Client: The target is the addiction module toxin RelE from Bacteroidota: MRTFATKELEEVKGGIQKFEKLIVQEVCLLDDFEAQISSNPQYLSEYKTILSHMDFIAHGKTLPSTKFRKIKGAKTKVNEYEFKSKQLRVYACSISGGKLVVMGGYKKTQKNDINKFHSLVREYEDYIKLLENKK

The starting nanobody, numbered sequentially along its chain, is: QVQLQESGGGLVQAGGSLRLSCAASGSISYFNAMDWDRQAPGKQRELVATIYSSGITKYADSVKGRFTISRDNAKNTVYLQMNSLKPEDTAVYYCNAKKFSVFSGSEEYWGQGTQVTVSS

Folding the sequences together gives this model.
Amino acid sequence: MRTFATKELEEVKGGIQKFEKLIVQEVCLLDDFEAQISSNPQYLSEYKTILSHMDFIAHGKTLPSTKFRKIKGAKTKVNEYEFKSKQLRVYACSISGGKLVVMGGYKKTQKNDINKFHSLVREYEDYIKLLENKK
Amino acid sequence: QVQLQESGGGLVQAGGSLRLSCAASGSISYFNAMDWDRQAPGKQRELVATIYSSGITKYADSVKGRFTISRDNAKNTVYLQMNSLKPEDTAVYYCNAKKFSVFSGSEEYWGQGTQVTVSS
């Protein structure tokens, strides 16, 4: 079983919901995604817009489903969400008091990305359950 | 302050192989991307290969299937395995380490380069 940690999403602070990002075996997948898109100006612009949408949600505001939607059909115990731009997707799940951002992806590979996302959320849930049983 | 030191360059016959190493003075796990670039005389520097902290790799079309980038975090070293070398691969090869964040911007370090010469 892989190990997990979380760290603060620095771009989204001061709201009524906290935003954190997932670390899988010491790798933050969202940070890696940022590095992947950093040389494409259009992707970087879209990603900054997604960050602003996360901040909007963190401050208790609502967004239309074209920008932020709940993902259906997951076999996880938590709500799962997708932040959207023209070409990018960013995936998050619910946690106590906020949201955990798990990974980024692309519209073009959405089906495969969502499958990876579901699997990671299940693994994270199992990891947290294991830690609770060791108390 | 991280320093990068390339090694493993040299003279090789066409069709041959070389393995380049880039040793870092600090932890390479800090960076979210490590690159190999090359520059031939009179040409602009070009990206050859990238490895991300997740293990994802990307290659220039001219080297796909012949070159492999890899890393060893325990040794703080990035490698470029170059196979089926062609005279067109002759260049100075540079190691580059990047830390990019939308919040903090970019931080970038370069090595001094190592010469690769492929004779026909």

Consultant: Every structure and binding change here is a computational prediction, unconfirmed by measurement.

Client: What's the predicted effect of the binder mutations Asn32Ala and Ser53Thr on binding?

Consultant: Strongly negative. In the starting binder, Asn32 in CDR1 rests on target Ala35, and Ser53 in CDR2 hydrogen-bonds to target Asp32 through backbone and side chain. Alanine shortens the first, and threonine's extra methyl may crowd the second, but the mutant has no reliable pose to show either effect. The starting design remains the incumbent.

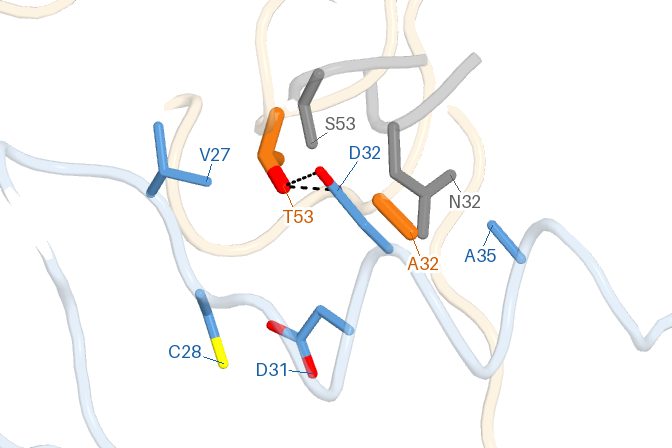
Ser53Thr and Asn32Ala near target Asp31, Asp32 and Ala35, with old side chains gray, new ones orange and target residues blue. These views use one predicted model apiece and draw its polar contacts as dashes; the text counts only contacts that most of the models share.

Client: With Asn32Ser and Tyr52Phe, would you expect a stronger or weaker binder?

Consultant: Much weaker, by prediction. Binder Tyr52 in CDR2 lies against target Ala35 and Gln36, so both mutations alter residues touching Ala35. The mutant cannot be placed confidently, and the contacts don't explain why such modest changes cost so much.

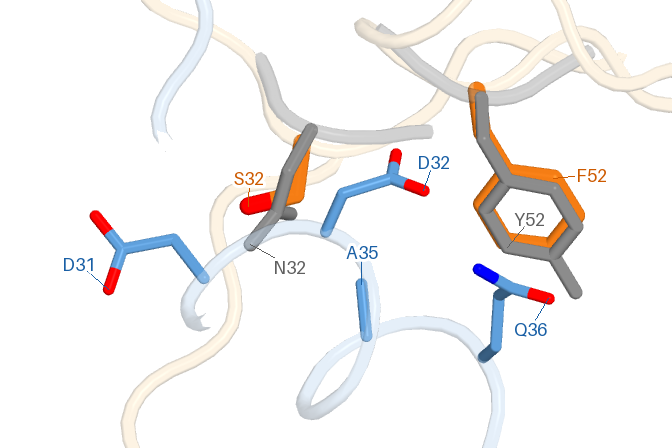
Tyr52Phe and Asn32Ser beside target Asp32, Ala35 and Gln36.

Client: Does Asn32Ser with Phe103Leu favour or disfavour binding?

Consultant: It is predicted to do neither, so the incumbent stays. Binder Ser32 only grazes target Asp32 and Ala35, while Leu103 in CDR3 covers target Glu10 and Glu11 as phenylalanine does, suggesting that the ring is dispensable. Binder Lys99 also approaches the similarly charged target Lys7.

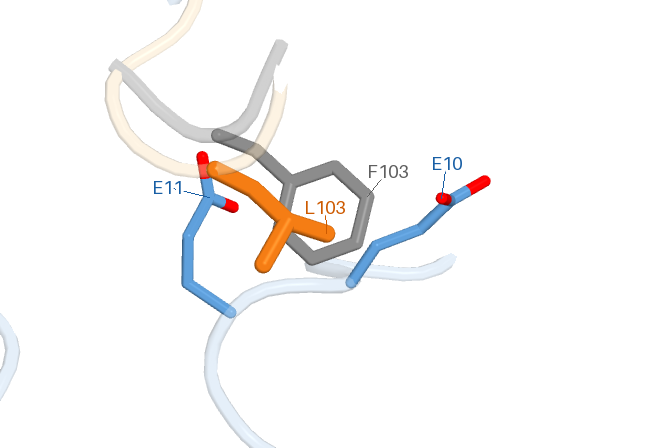
Phe103Leu beside target Glu10 and Glu11.

Client: Tell me whether Ala33Ile, Ile56Thr and Phe100Tyr leave binding better or worse than the incumbent's.

Consultant: Neither; modelled binding looks about equal, and none is kept. Binder Ile33 gains contact with target Ala35, and binder Thr56 settles against target Gln36, which isoleucine only brushes. In CDR3, Tyr100 retains target Glu34 and Ser38 but loses Leu44. The gains and loss may cancel.

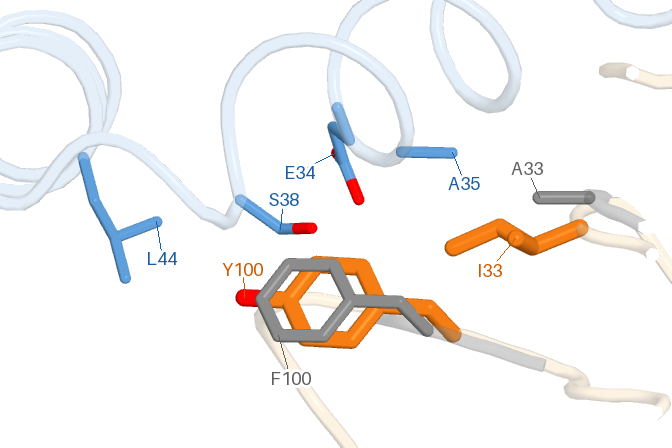
Phe100Tyr and Ala33Ile with target Glu34, Ala35, Ser38 and Leu44.

Client: Is Ser54Arg with Lys58Thr deleterious to binding?

Consultant: Yes, it is predicted to be severely deleterious, with no dependable pose. Binder Ser54 sits against target Asp32 and hydrogen-bonds to it, whereas binder Lys58 hardly reaches target Gln36. Arginine complements aspartate in charge but may be too large to replace that close hydroxyl, though its effect isn't isolated.

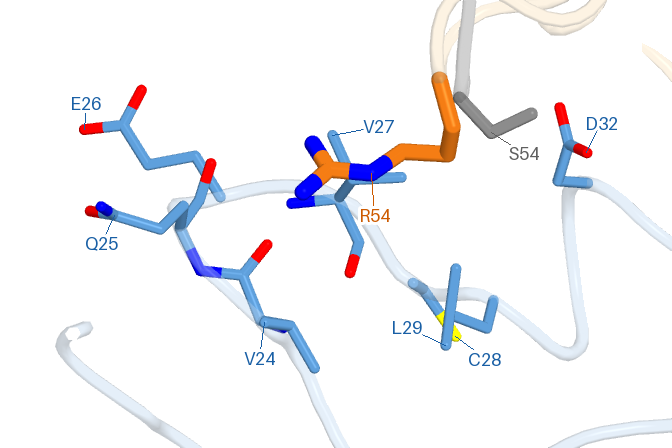
Ser54Arg, overlaid on the incumbent's pose, near target Val27, Leu29 and Asp32.

Client: Is the Ser54Thr and Phe103Trp mutant expected to keep, gain or lose binding?

Consultant: It is expected to lose a great deal. Both add bulk at existing contacts, binder position 54 against target Asp32 and position 103 against target Glu10 and Glu11. Crowding at either is plausible, but no convincing complex emerges to distinguish them.

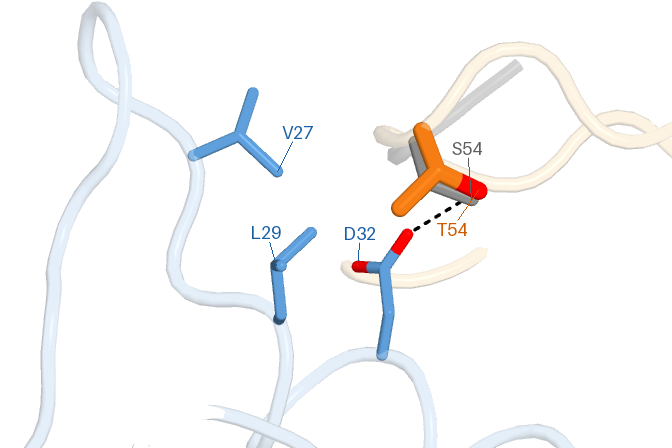
Ser54Thr near target Val27, Leu29 and Asp32.

Client: Briefly, what's the effect of Ser101Asp with Phe103Gly?

Consultant: Strongly negative in the prediction, with the binder's placement uncertain. Binder Ser101 skims target Glu11 and Glu34, so an aspartate there could be repelled. Glycine removes the side chain that covers target Glu10 and Glu11, and may also loosen CDR3.

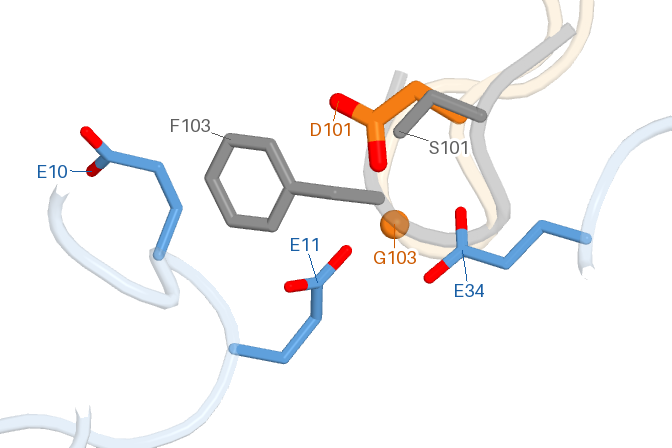
Ser101Asp and Phe103Gly near target Glu10, Glu11 and Glu34.

Client: Would Phe100Val with Val102Asp make a stronger or weaker binder?

Consultant: A far weaker one is predicted, lacking a trustworthy pose. Binder Val102 nestles among target Glu34, Tyr47, Lys48 and Leu51, with a backbone hydrogen bond to Glu34. Aspartate would probably bury a negative charge beside that glutamate. Shrinking binder Phe100 may also sacrifice packing against target Glu34, Ser38 and Leu44.

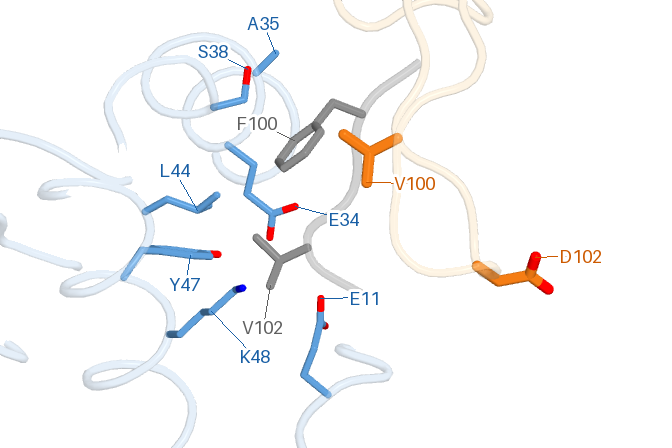
Val102Asp and Phe100Val, overlaid on the incumbent's pose, with target Glu34, Leu44, Tyr47 and Lys48.

Client: Comment on whether Ile56Thr, Phe103Leu and Ser104Leu together favour or disfavour binding.

Consultant: They strongly favour predicted binding, and this mutant becomes the incumbent. Binder Leu103 leaves target Glu10 and reaches Lys48 and Leu51 while keeping Glu11. Binder Leu104 also meets target Glu11, where serine has no lasting contact, and binder Thr56 rests on target Gln36.

Elsewhere, target Asp31 gains packing from binder Asn32 and a salt bridge from binder Lys99, although that lysine nears target Lys7 and binder Val102 gives up target Leu51. The paired leucines plausibly cover more of the target's side-chain hydrocarbon. Only Ser104Leu is absent from the earlier neutral mutants, but those carry other changes, so the credit belongs to the combination.

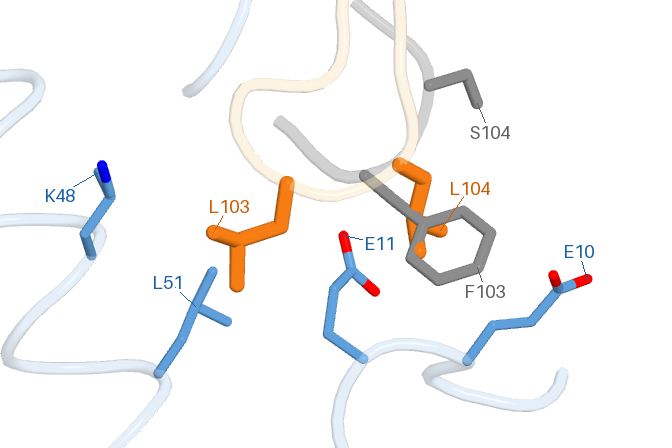
Phe103Leu and Ser104Leu with target Glu10, Glu11, Lys48 and Leu51.

Client: Do Phe100Thr, Leu103Trp and Leu104Asn leave binding better or worse than the incumbent's?

Consultant: Far worse, as computed, and without a credible pose. Polar residues replace binder Phe100, which touches target Glu34, Ser38 and Leu44, and binder Leu104, which touches target Glu11. Tryptophan may also be too broad for leucine's place beside target Lys48 and Leu51. Any of these could contribute.

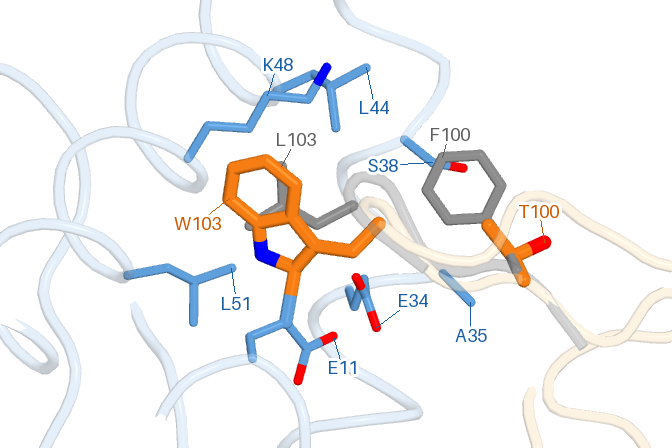
Leu103Trp and Phe100Thr near target Glu11, Glu34, Leu44, Lys48 and Leu51.

Client: Is Ser53Arg with Leu103Tyr deleterious?

Consultant: Yes, heavily so in the prediction. Arginine could disrupt binder Ser53's hydrogen bonds to target Asp32, while tyrosine brings a rigid ring and a hydroxyl to where leucine meets target Glu11, Lys48 and Leu51. With no well-defined complex, both explanations remain inferences.

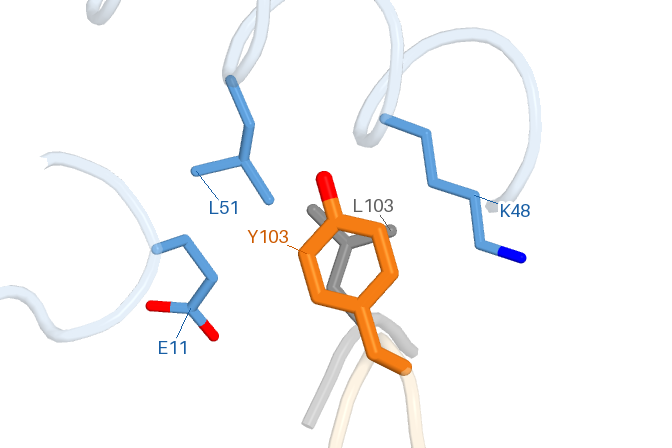
Leu103Tyr beside target Glu11, Lys48 and Leu51.

Client: Should the Ser29Thr and Tyr52Phe mutant keep, gain or lose binding?

Consultant: It is expected to gain binding, and both mutations carry forward. Binder Thr29 in CDR1 leans on target Glu26, which serine scarcely reaches, perhaps thanks to the added methyl. Binder Phe52 still covers target Ala35 and Gln36, so that packing seems to need no hydroxyl. Tyr52Phe fares badly alongside Asn32Ser in the starting design, a reminder that a pair's result is no verdict on each member.

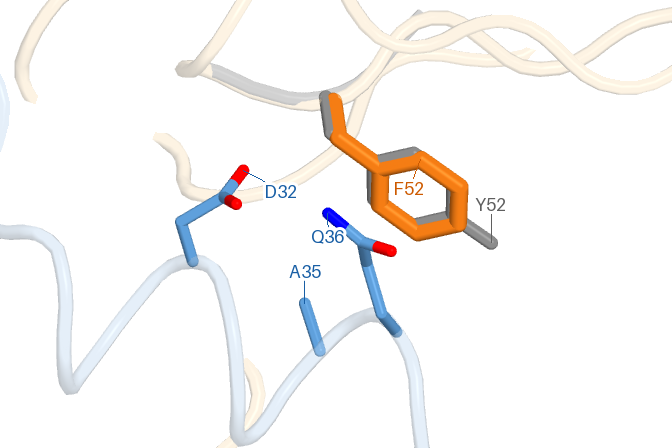
Tyr52Phe beside target Asp32, Ala35 and Gln36.

Client: What's the effect of Ala33Arg with Phe100Ile?

Consultant: Positive, by prediction, making this the incumbent. Binder Ile100 contacts target Ala35 in place of phenylalanine's Glu34, Ser38 and Leu44, and binder Val102 picks up packing against target Glu34. Binder Arg33, like alanine, merely brushes target Ala35 and shows no salt bridge. CDR3 may seat more comfortably, but the contacts don't clearly explain the gain.

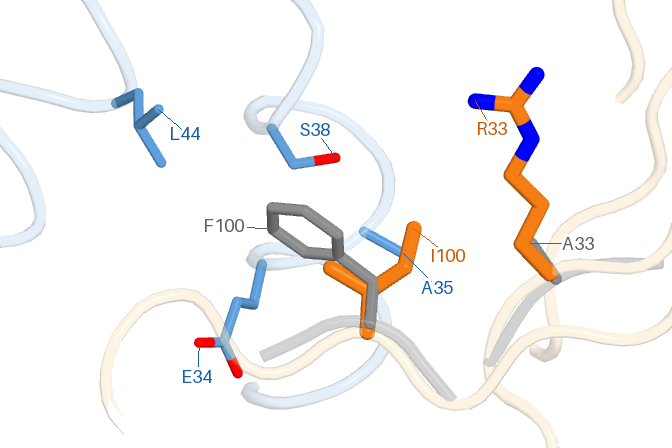
Phe100Ile and Ala33Arg with target Glu34, Ala35, Ser38 and Leu44.

Client: With Asn32Ile, Val102Arg and Leu104Lys, would you call the binder stronger or weaker?

Consultant: Much weaker as modelled, with no assured placement. Isoleucine cannot reproduce binder Asn32's hydrogen bond to the backbone of target Asp31. Arginine probably fits poorly in valine's niche among target Glu34, Leu44, Tyr47 and Lys48. Lysine might suit target Glu10 and Glu11, where binder Leu104 lies, but any benefit is hidden in this combination.

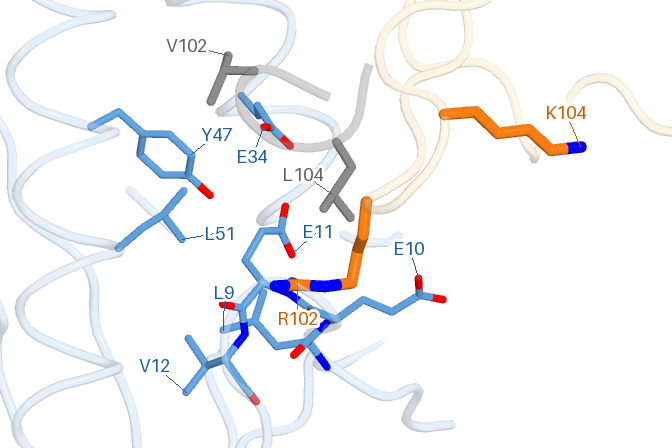
Val102Arg and Leu104Lys, overlaid on the incumbent's pose, near target Glu10, Glu11, Glu34 and Tyr47.

Client: Do Thr29Lys, Phe52Thr and Ser54Thr favour or disfavour binding?

Consultant: They strongly disfavour predicted binding, which the contacts don't explain. Binder Lys29 adds a salt bridge to target Glu26. Binder Thr52 keeps target Ala35 and Gln36 and adds a hydrogen bond to target Asp32, whose bonds to binder position 54 survive. Binder Ile100 even gains target Ser38. Losing the ring's surface or stripping water from polar groups might outweigh these additions.

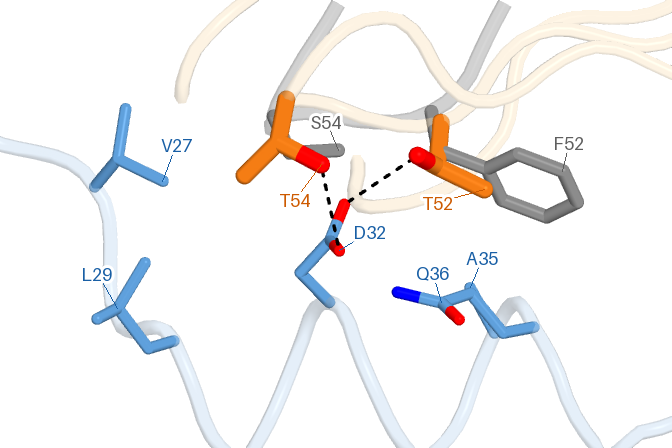
Ser54Thr and Phe52Thr near target Asp32, Ala35 and Gln36.

Client: Tell me whether Phe52Leu with Leu103Arg leaves binding better or worse.

Consultant: Far worse, the prediction says, so the incumbent stands. Binder Leu52 holds target Gln36 but loses Ala35. Binder Arg103 touches target Glu11 and Leu51, without a salt bridge, and loses Lys48, possibly through charge repulsion. Binder Thr56 and Leu104 also lose target Gln36 and Glu10 respectively, although binder Ile100 gains target Ser38.

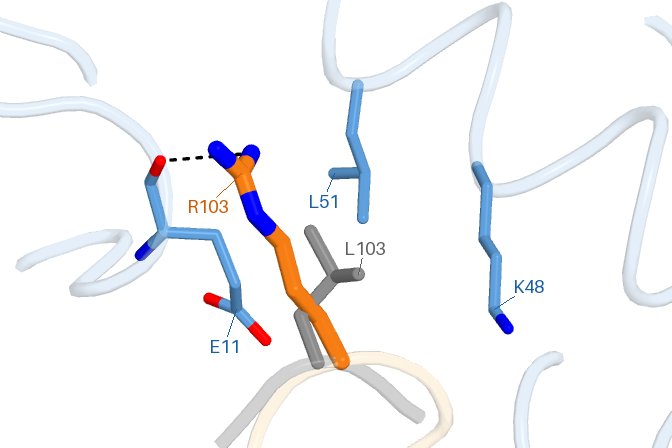
Leu103Arg beside target Glu11, Lys48 and Leu51.

Client: Which design is best overall?

Consultant: The one carrying Ser29Thr, Ala33Arg, Tyr52Phe, Ile56Thr, Phe100Ile, Phe103Leu and Ser104Leu. It has a confidently modelled interface and is predicted to bind far better than the start: QVQLQESGGGLVQAGGSLRLSCAASGSITYFNRMDWDRQAPGKQRELVATIFSSGTTKYADSVKGRFTISRDNAKNTVYLQMNSLKPEDTAVYYCNAKKISVLLGSEEYWGQGTQVTVSS

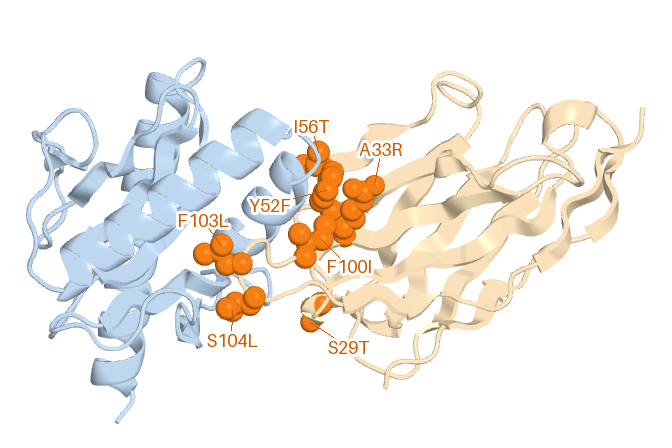
The whole final complex, with the target pale blue, the binder pale orange and side chains that differ from the start as orange spheres.

Client: What does this target want from a binder?

Consultant: The predictions favour small polar anchors beside compact hydrophobic packing, though every mutation is judged in company. Binder Ser53 and Ser54 hydrogen-bond to target Asp32, while binder Asn32 and Lys99 hold target Asp31 by a hydrogen bond and a salt bridge. An aromatic ring at binder position 52 covers target Ala35 and Gln36, and threonines at 29 and 56 meet target Glu26 and Gln36.

In CDR3 they favour aliphatic side chains: Ile100 on target Ala35, accompanied by binder Arg33; Val102 among target Glu34, Leu44, Tyr47 and Lys48; and Leu103 and Leu104 across target Glu10, Glu11, Lys48 and Leu51.

They argue against enlarging binder Ser53 or Ser54, removing the ring at 52, charging 102, or putting glycine, arginine, tyrosine or tryptophan at 103. Although this target surface is acidic, adding positive charge is no dependable route to stronger predicted binding.